Nanobody design against a bacterial SnoaL-like domain-containing protein

Target sequence: MDAEKFAKEWIDSWNSHNLDDILNHYSNDIEITTPMIKLAGGINSGTLKGKESVADYWKKALEKIPDLHFELIDVTVGVDSVALYYKSVMDKKAVEVMFFNEKGKVYKMIAHYTE

Starting nanobody, numbered sequentially along the chain: EVQLVESGGGLVQAGDSLRLSCTASGRTSGYFFMAWFRQAPGKEREFVSVIDWDFGGTDYADSVRGRFSISADSAKNTVYLQMNSLKPEDTAVYYCAVGPWFAVLRPYRAEAYAHWGQGTQVTVSS

Computed backbone of the complex, before any changes:
Amino acid sequence: MDAEKFAKEWIDSWNSHNLDDILNHYSNDIEITTPMIKLAGGINSGTLKGKESVADYWKKALEKIPDLHFELIDVTVGVDSVALYYKSVMDKKAVEVMFFNEKGKVYKMIAHYTE
Amino acid sequence: EVQLVESGGGLVQAGDSLRLSCTASGRTSGYFFMAWFRQAPGKEREFVSVIDWDFGGTDYADSVRGRFSISADSAKNTVYLQMNSLKPEDTAVYYCAVGPWFAVLRPYRAEAYAHWGQGTQVTVSS
């Protein structure tokens, strides 16, 4: 896999605000863990499971941040995984660790942010 | 920009209930969290409660947990704080605040919140 190509395409999909293009990177059984949803529904894990739930969350995020724009800083490679380091919204920096299945789709993603 | 107006404060006796309201108007895009803070005379502003506007998750300071309840009516851009079993120690100016997506990283910190209301006084006599 070409990690730099994946990272650029992922960033471009978010900057296009096209939810279908974003979701195309992910498996149907995707699991995301992010501090941004720790309060949701009394769930302490900060984890959403399934493409439908993740799509609902990201649709709302895109609607609420119409000027959302990410800027890739770097990408690192792991075992069947990458970590994307990028400038997120509101001057925050993010690291997202993404794990790929045998079809090349992200099935697990863990988000980290600067405070 | 966004403007926040609190209402519902007043003078009550210990054991009474009050319901505060905070209505957001103007530009609300980019704000995911609404919180209540309070400030007693001579003290720092302290966290009371927070709600995730879209997903309904909530949290509370330990001093109010079980007595206060936060809720939202997104159709009215309004957040409510139901305050039951009030104590003299709850006497303070209550402020609502809105926070961006990243406020959840430090939800108990006033610095995480971008815009604030003018406050409403709650006075609880013994």
């Amino acid at each position: 896999m070409d990690a730099e190509k994946f990272a650029k395409e992922w960033i471009d999909s978010w900057n296009s605000h096209n939810l279908d293009d974003i979701l195309n990177h992910y498996s149907n059984d995707i699991e995301i863990t992010t501090p941004m949803i720790k309060l949701a529904g009394g769930i302490n894990s900060g984890t959403l499971k399934g493409k439908e739930s993740v799509a609902d969350y990201w649709k709302k995020a895109l609607e609420k941040i119409p000027d959302l724009h990410f800027e890739l800083i770097d990408v690192t490679v792991g075992v069947d995984s990458v970590a994307l380091y990028y400038k997120s919204v509101m001057d925050k920096k993010a690291v997202e660790v993404m794990f790929f299945n045998e079809k090349g789709k992200v099935y697990k993603m863990i988000a980290h942010y600067t405070e | 920009e966004v403007q926040l107006v609190e209402s519902g404060g007043g003078l009550v006796q210990a054991g009474d209930s009050l319901r505060l309201s905070c209505t957001a108007s103007g530009r609300t895009s980019g704000y995911f969290f609404m919180a209540w803070f309070r400030q007693a005379p001579g003290k720092e502003r302290e966290f009371v409660s927070v709600i995730d506007w879209d997903f309904g998750g909530t949290d509370y300071a330990d001093s109010v947990r079980g007595r206060f309840s936060i809720s939202a009516d997104s159709a009215k851009n309004t957040v409510y704080l139901q305050m039951n079993s009030l104590k003299p120690e709850d006497t303070a100016v209550y402020y609502c605040a809105v926070g961006p997506w990243f406020a959840v990283l430090r939800p108990y910190r006033a610095e995480a919140y971008a815009h604030w209301g003018q406050g409403t006084q709650v006075t609880v006599s013994s």

All structures and binding outcomes here are computed predictions, and none has been measured.

Round 1. The binder's Phe32 in CDR1 lies against target Ala61, Lys64 and Ile65, and its Phe102 in CDR3 against target Met36, Val89, Met90, Lys92 and Tyr113. What does F32R/F102P do? Prediction: It is expected to hurt badly, so the starting design stays. No reliable binding pose emerges, probably because largely nonpolar surfaces lose their aromatic partners.

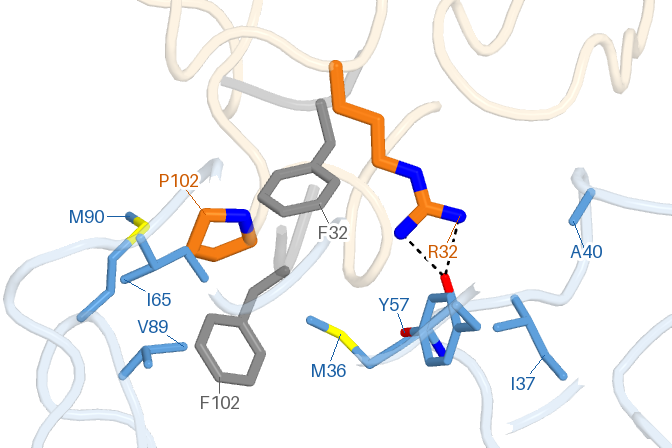
F32R/F102P near target Met36, Ile65 and Val89, with old side chains gray, new ones orange and target residues blue. Throughout, dashed lines are the polar contacts of just the one model drawn; the discussion ignores those that don't recur across predictions.

Round 2. The binder's Asp52 in CDR2 grazes target Leu39, while its Trp101 in CDR3 rests on target Met36, Ile65 and Val89. How does D52N/W101I fare? Prediction: Little change is expected, and the pair is not kept. Ile101 makes only light contact, but Asn52 meets target Leu39 and hydrogen-bonds to its backbone, perhaps compensating.

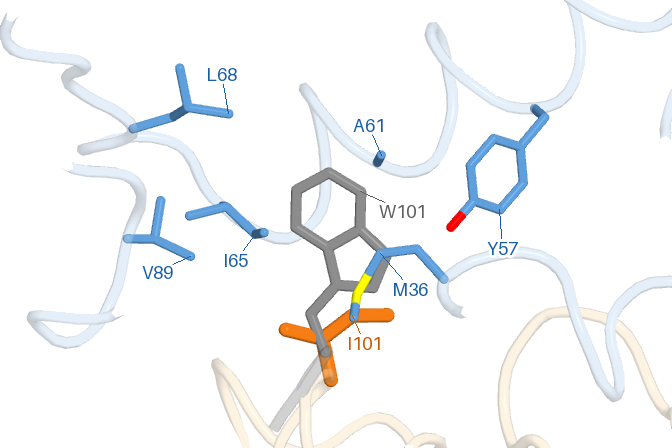
W101I near target Met36, Tyr57 and Val89.

Round 3. Beside Trp101, the binder's Pro100 touches Met90 in a target loop. What follows from P100Y/W101T? Prediction: The pair is expected to hurt and is dropped. Both new residues meet target Met90, but Thr101 lacks the tryptophan's contacts, and binder Phe32 leaves target Ala61 and Ile65. Reduced nonpolar coverage may explain the decline.

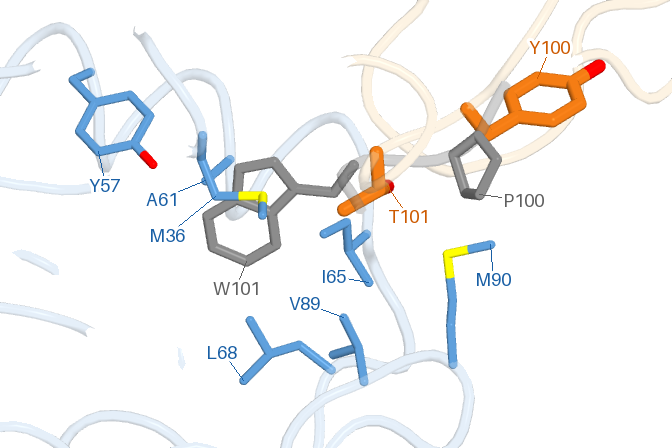
P100Y/W101T near target Met36, Val89 and Met90.

Round 4. The binder's Ser29 in CDR1 brushes target Lys64, and its Leu105 in CDR3 covers Pro35 and Met36 on a target helix. What about S29D/L105Q? Prediction: This is expected to hurt, so it is set aside. The model cannot place the binder with confidence. A polar amide plausibly suits that greasy patch less well than leucine, though Asp29 may contribute.

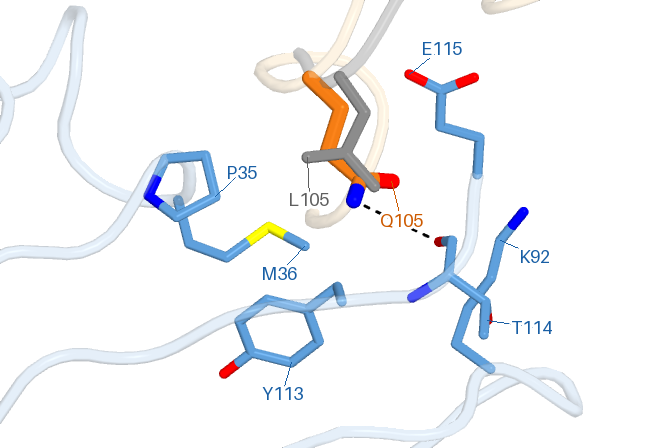
L105Q near target Pro35 and Met36.

Round 5. The binder's Gly57 in CDR2 forms a backbone-to-backbone hydrogen bond with target Leu39, and Leu105 still covers target Pro35 and Met36. Where does G57N/L105D lead? Prediction: Expect it to hurt severely; it is discarded. No dependable pose remains. Burying aspartate against nonpolar residues is generally costly, and asparagine may disturb the close backbone approach.

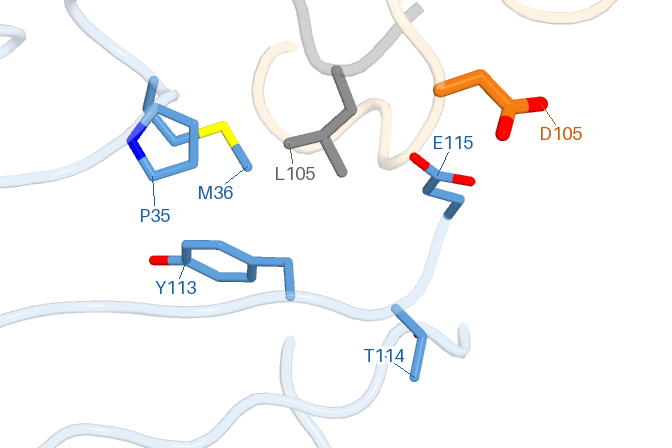
L105D, laid onto the earlier design's pose, near target Pro35 and Met36.

Round 6. The binder's Trp101 and Phe102 both contact target Met36 and Val89. What happens with W101R/F102S? Prediction: These replacements are expected to hurt greatly and are rejected. The binder finds no convincing placement, presumably because a charged side chain and a small polar one cover this hydrophobic surface poorly.

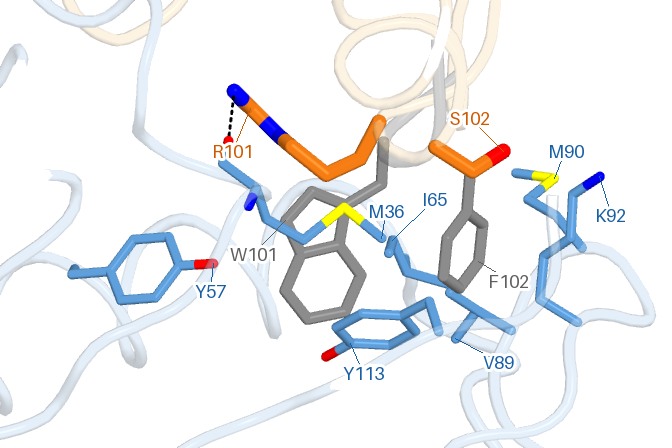
W101R/F102S near target Met36, Val89 and Met90.

Round 7. The binder's Trp53 in CDR2 skims target Lys64, while Trp101 spans target Met36, Ile65 and Val89. What is the effect of W53L/W101L? Prediction: Binding is expected to stay about level, and the starting design remains. Leu53 still skims the lysine and Leu101 holds target Met36, suggesting that an aliphatic side chain can suffice at 101 in this pose.

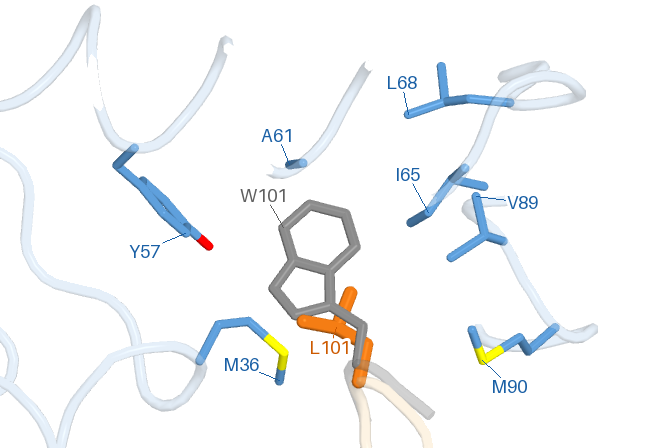
W101L near target Met36, Ile65 and Val89.

Round 8. The binder's Arg106 in CDR3 forms a salt bridge with target Glu115, and Gly57 bonds to the backbone of target Leu39. How does G57I/R106H compare? Prediction: It is expected to hurt a great deal and is not adopted. The pose becomes uncertain. Mostly uncharged histidine is a poor salt-bridge partner, and branched isoleucine may not fit where glycine does; either could be responsible.

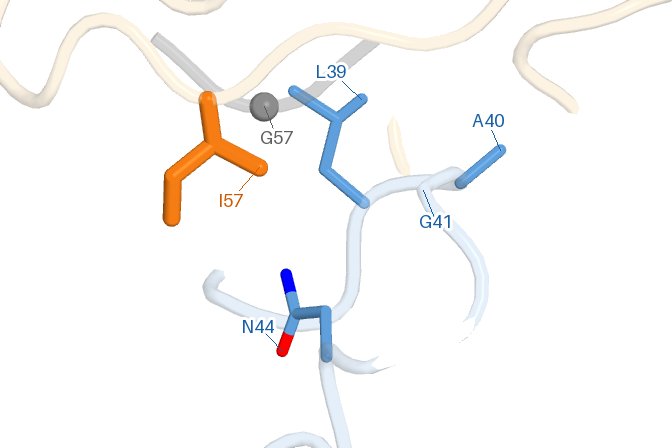
G57I near target Leu39, Ala40 and Asn44.

Round 9. The binder's Phe33 in CDR1 leans on target Leu39, and Trp53 lightly touches target Lys64. What comes of F33I/W53L? Prediction: The pair is expected to help, giving a new best design so far. Ile33 only grazes target Leu39, and Leu53 has no lasting contact. However, binder Phe55 trades target Lys60 for Ile37 and Leu48, and binder Leu105 gains a backbone hydrogen bond to target Lys38. Smaller side chains may let the neighboring loops settle differently.

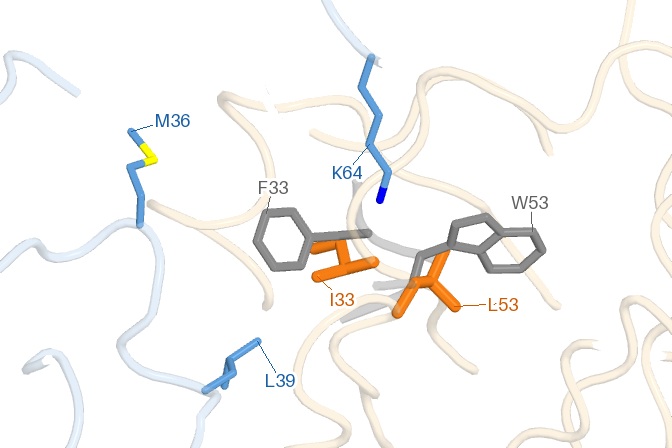
F33I/W53L near target Met36, Leu39 and Lys64.

Round 10. In this design's CDR3, Gly99 has no persistent target contact, and Pro107 sits against target Lys38. What does G99A/P107L bring? Prediction: It is expected to hurt sharply and is abandoned. No trustworthy pose is found. Glycine permits unusual backbone angles and proline restricts them, so the loop's shape may depend on one or both.

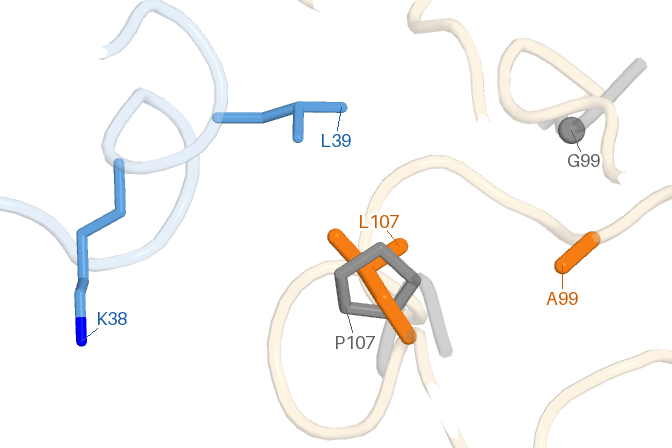
G99A/P107L near target Lys38 and Leu39.

Round 11. The binder's Thr28 in CDR1 makes no regular target contact, and Asp52 just reaches target Met36 and Leu39. What about T28L/D52V? Prediction: These replacements are expected to help, and they join the best design so far. Val52 nestles against target Leu39 and Ala40, plausibly suiting that nonpolar spot better than a carboxylate. Leu28 only brushes target Lys64, but binder Ser29 now meets target Pro66 and hydrogen-bonds to Asp67, while binder Tyr31 reaches target Met90. Either replacement could underlie the gain.

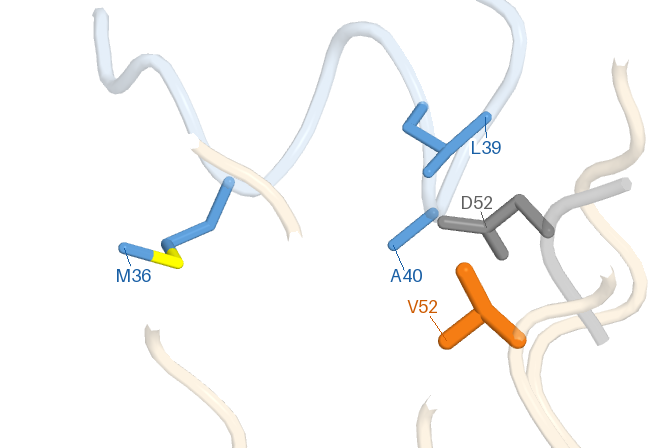
D52V near target Met36, Leu39 and Ala40.

Round 12. The binder's Val52 contacts target Leu39 and Ala40. Its Trp101 now lies against target Met36, Val89, Lys92 and Tyr113, hydrogen-bonding to the Val89 backbone. What does V52N/W101I do here? Prediction: It is expected to hurt substantially and is declined. The pose moves, Asn52 retains only target Leu39, Ile101 meets target Ile65, and the new Ser29 and Tyr31 contacts vanish. The same residues are neutral in round 2, but here they displace a valine and a more engaged tryptophan, which probably raises the cost.

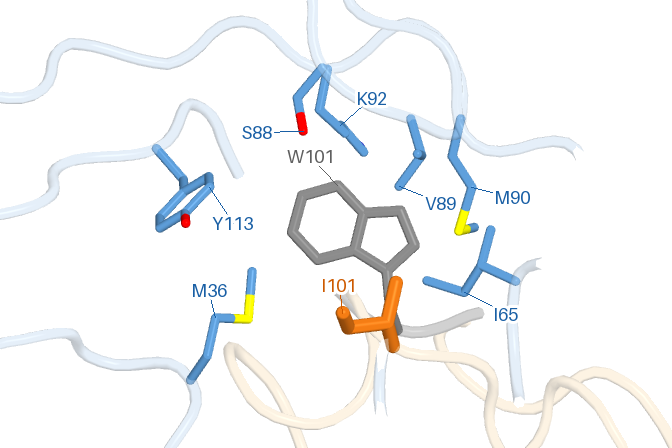
W101I near target Met36, Val89, Lys92 and Tyr113.

Round 13. The binder's Gly30 in CDR1 shares a backbone hydrogen bond with target Lys64, and Phe102 touches target Met90 and Lys92. How does G30I/F102Q turn out? Prediction: The pair is expected to hurt and goes no further. Ile30 meets target Ile65 and Met90, while Gln102 keeps target Lys92 and bonds to the Val89 backbone. These contacts apparently fail to offset losing the Lys64 bond and the hold of binder Ser29 and Tyr31.

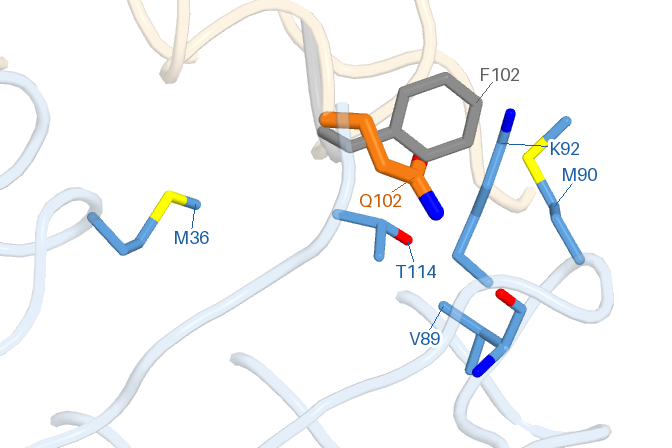
F102Q near target Val89, Met90 and Lys92.

Round 14. The binder's Tyr31 rests on target Met90, and Pro107 now on target Leu39. What results from Y31L/P107T? Prediction: Expect this to hurt heavily; it is not retained. Leu31 merely grazes target Lys64, and Thr107 scarcely reaches target Leu39. Binder Phe32 also leaves target Ile65, suggesting that the loosening spreads beyond the replaced positions.

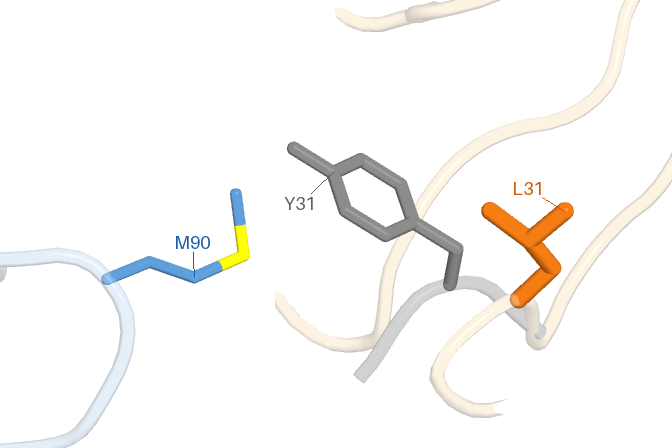
Y31L near target Met90.

Round 15. The binder's Gly30 and Gly57 make backbone hydrogen bonds with target Lys64 and Ala40, respectively. What happens with G30N/G57S? Prediction: It is expected to hurt markedly, so both glycines stay. Asn30 makes only glancing contacts, while Ser57 bonds to target Asn44 and the Ile37 backbone. Both original bonds disappear, along with the Ser29 and Tyr31 contacts, perhaps because side chains obstruct the close approach.

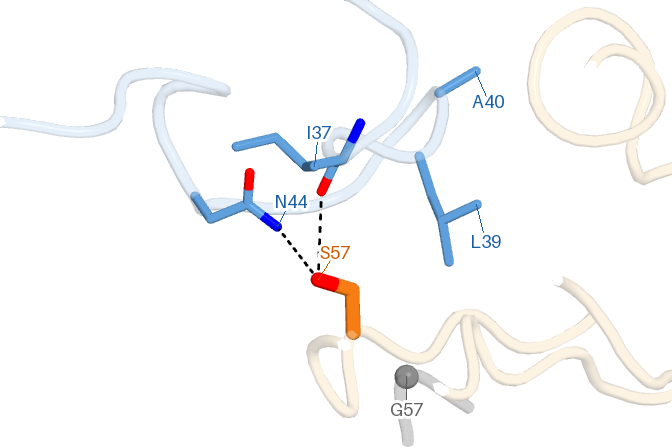
G57S near target Ile37, Leu39 and Asn44.

Round 16. With those binder glycines still bonded to target Lys64 and Ala40, what does G30V/G57D do? Prediction: The replacements are expected to hurt and are left out. The binder shifts, Val30 brushes target Lys64, and Asp57 bonds to the backbone of target Leu39, Ile43 and Asn44. These bonds seemingly cannot repay the loss of the earlier arrangement, including the Ser29 and Tyr31 contacts.

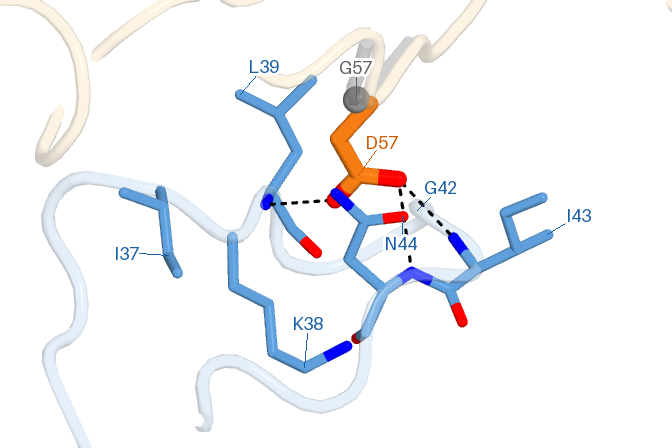
G57D, with the old binder laid onto the new pose, near target Leu39, Ile43 and Asn44.

The best design overall carries T28L/F33I/D52V/W53L. It is predicted to bind far better than the start, with moderate confidence in the modelled interface.

Final sequence: EVQLVESGGGLVQAGDSLRLSCTASGRLSGYFIMAWFRQAPGKEREFVSVIVLDFGGTDYADSVRGRFSISADSAKNTVYLQMNSLKPEDTAVYYCAVGPWFAVLRPYRAEAYAHWGQGTQVTVSS

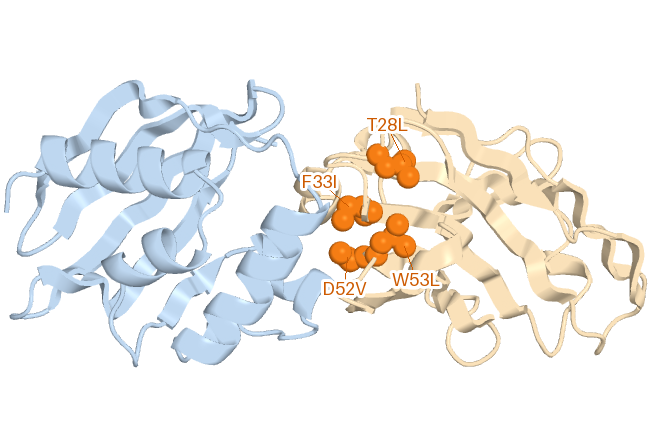
The final complex, with the target pale blue, the binder pale orange and side chains differing from the start as orange spheres.

What does this target want? The predictions favor nonpolar coverage of its helical Pro35, Met36, Leu39 and Ala40, supplied by binder Val50, Val52, Val104, Leu105 and Pro107. They also favor aromatic binder residues: Trp101 and Phe102 around target Val89, Met90 and Lys92, Tyr31 on Met90, Phe32 on Ile65, and Phe55 against Tyr57. Polar partners complete the interface, with binder Ser29 at target Asp67, Asp54 at Lys64 and Arg106 at Glu115.

Smaller aliphatic residues at binder positions 33 and 53 are favored together, as is Leu28 alongside Val52. The predictions argue against adding side chains at Gly30 or Gly57, putting polar groups at 102 or 105, replacing Pro107, or shrinking Trp101 once it bonds to the target backbone. Because every round pairs its replacements, these preferences for individual positions remain inferences.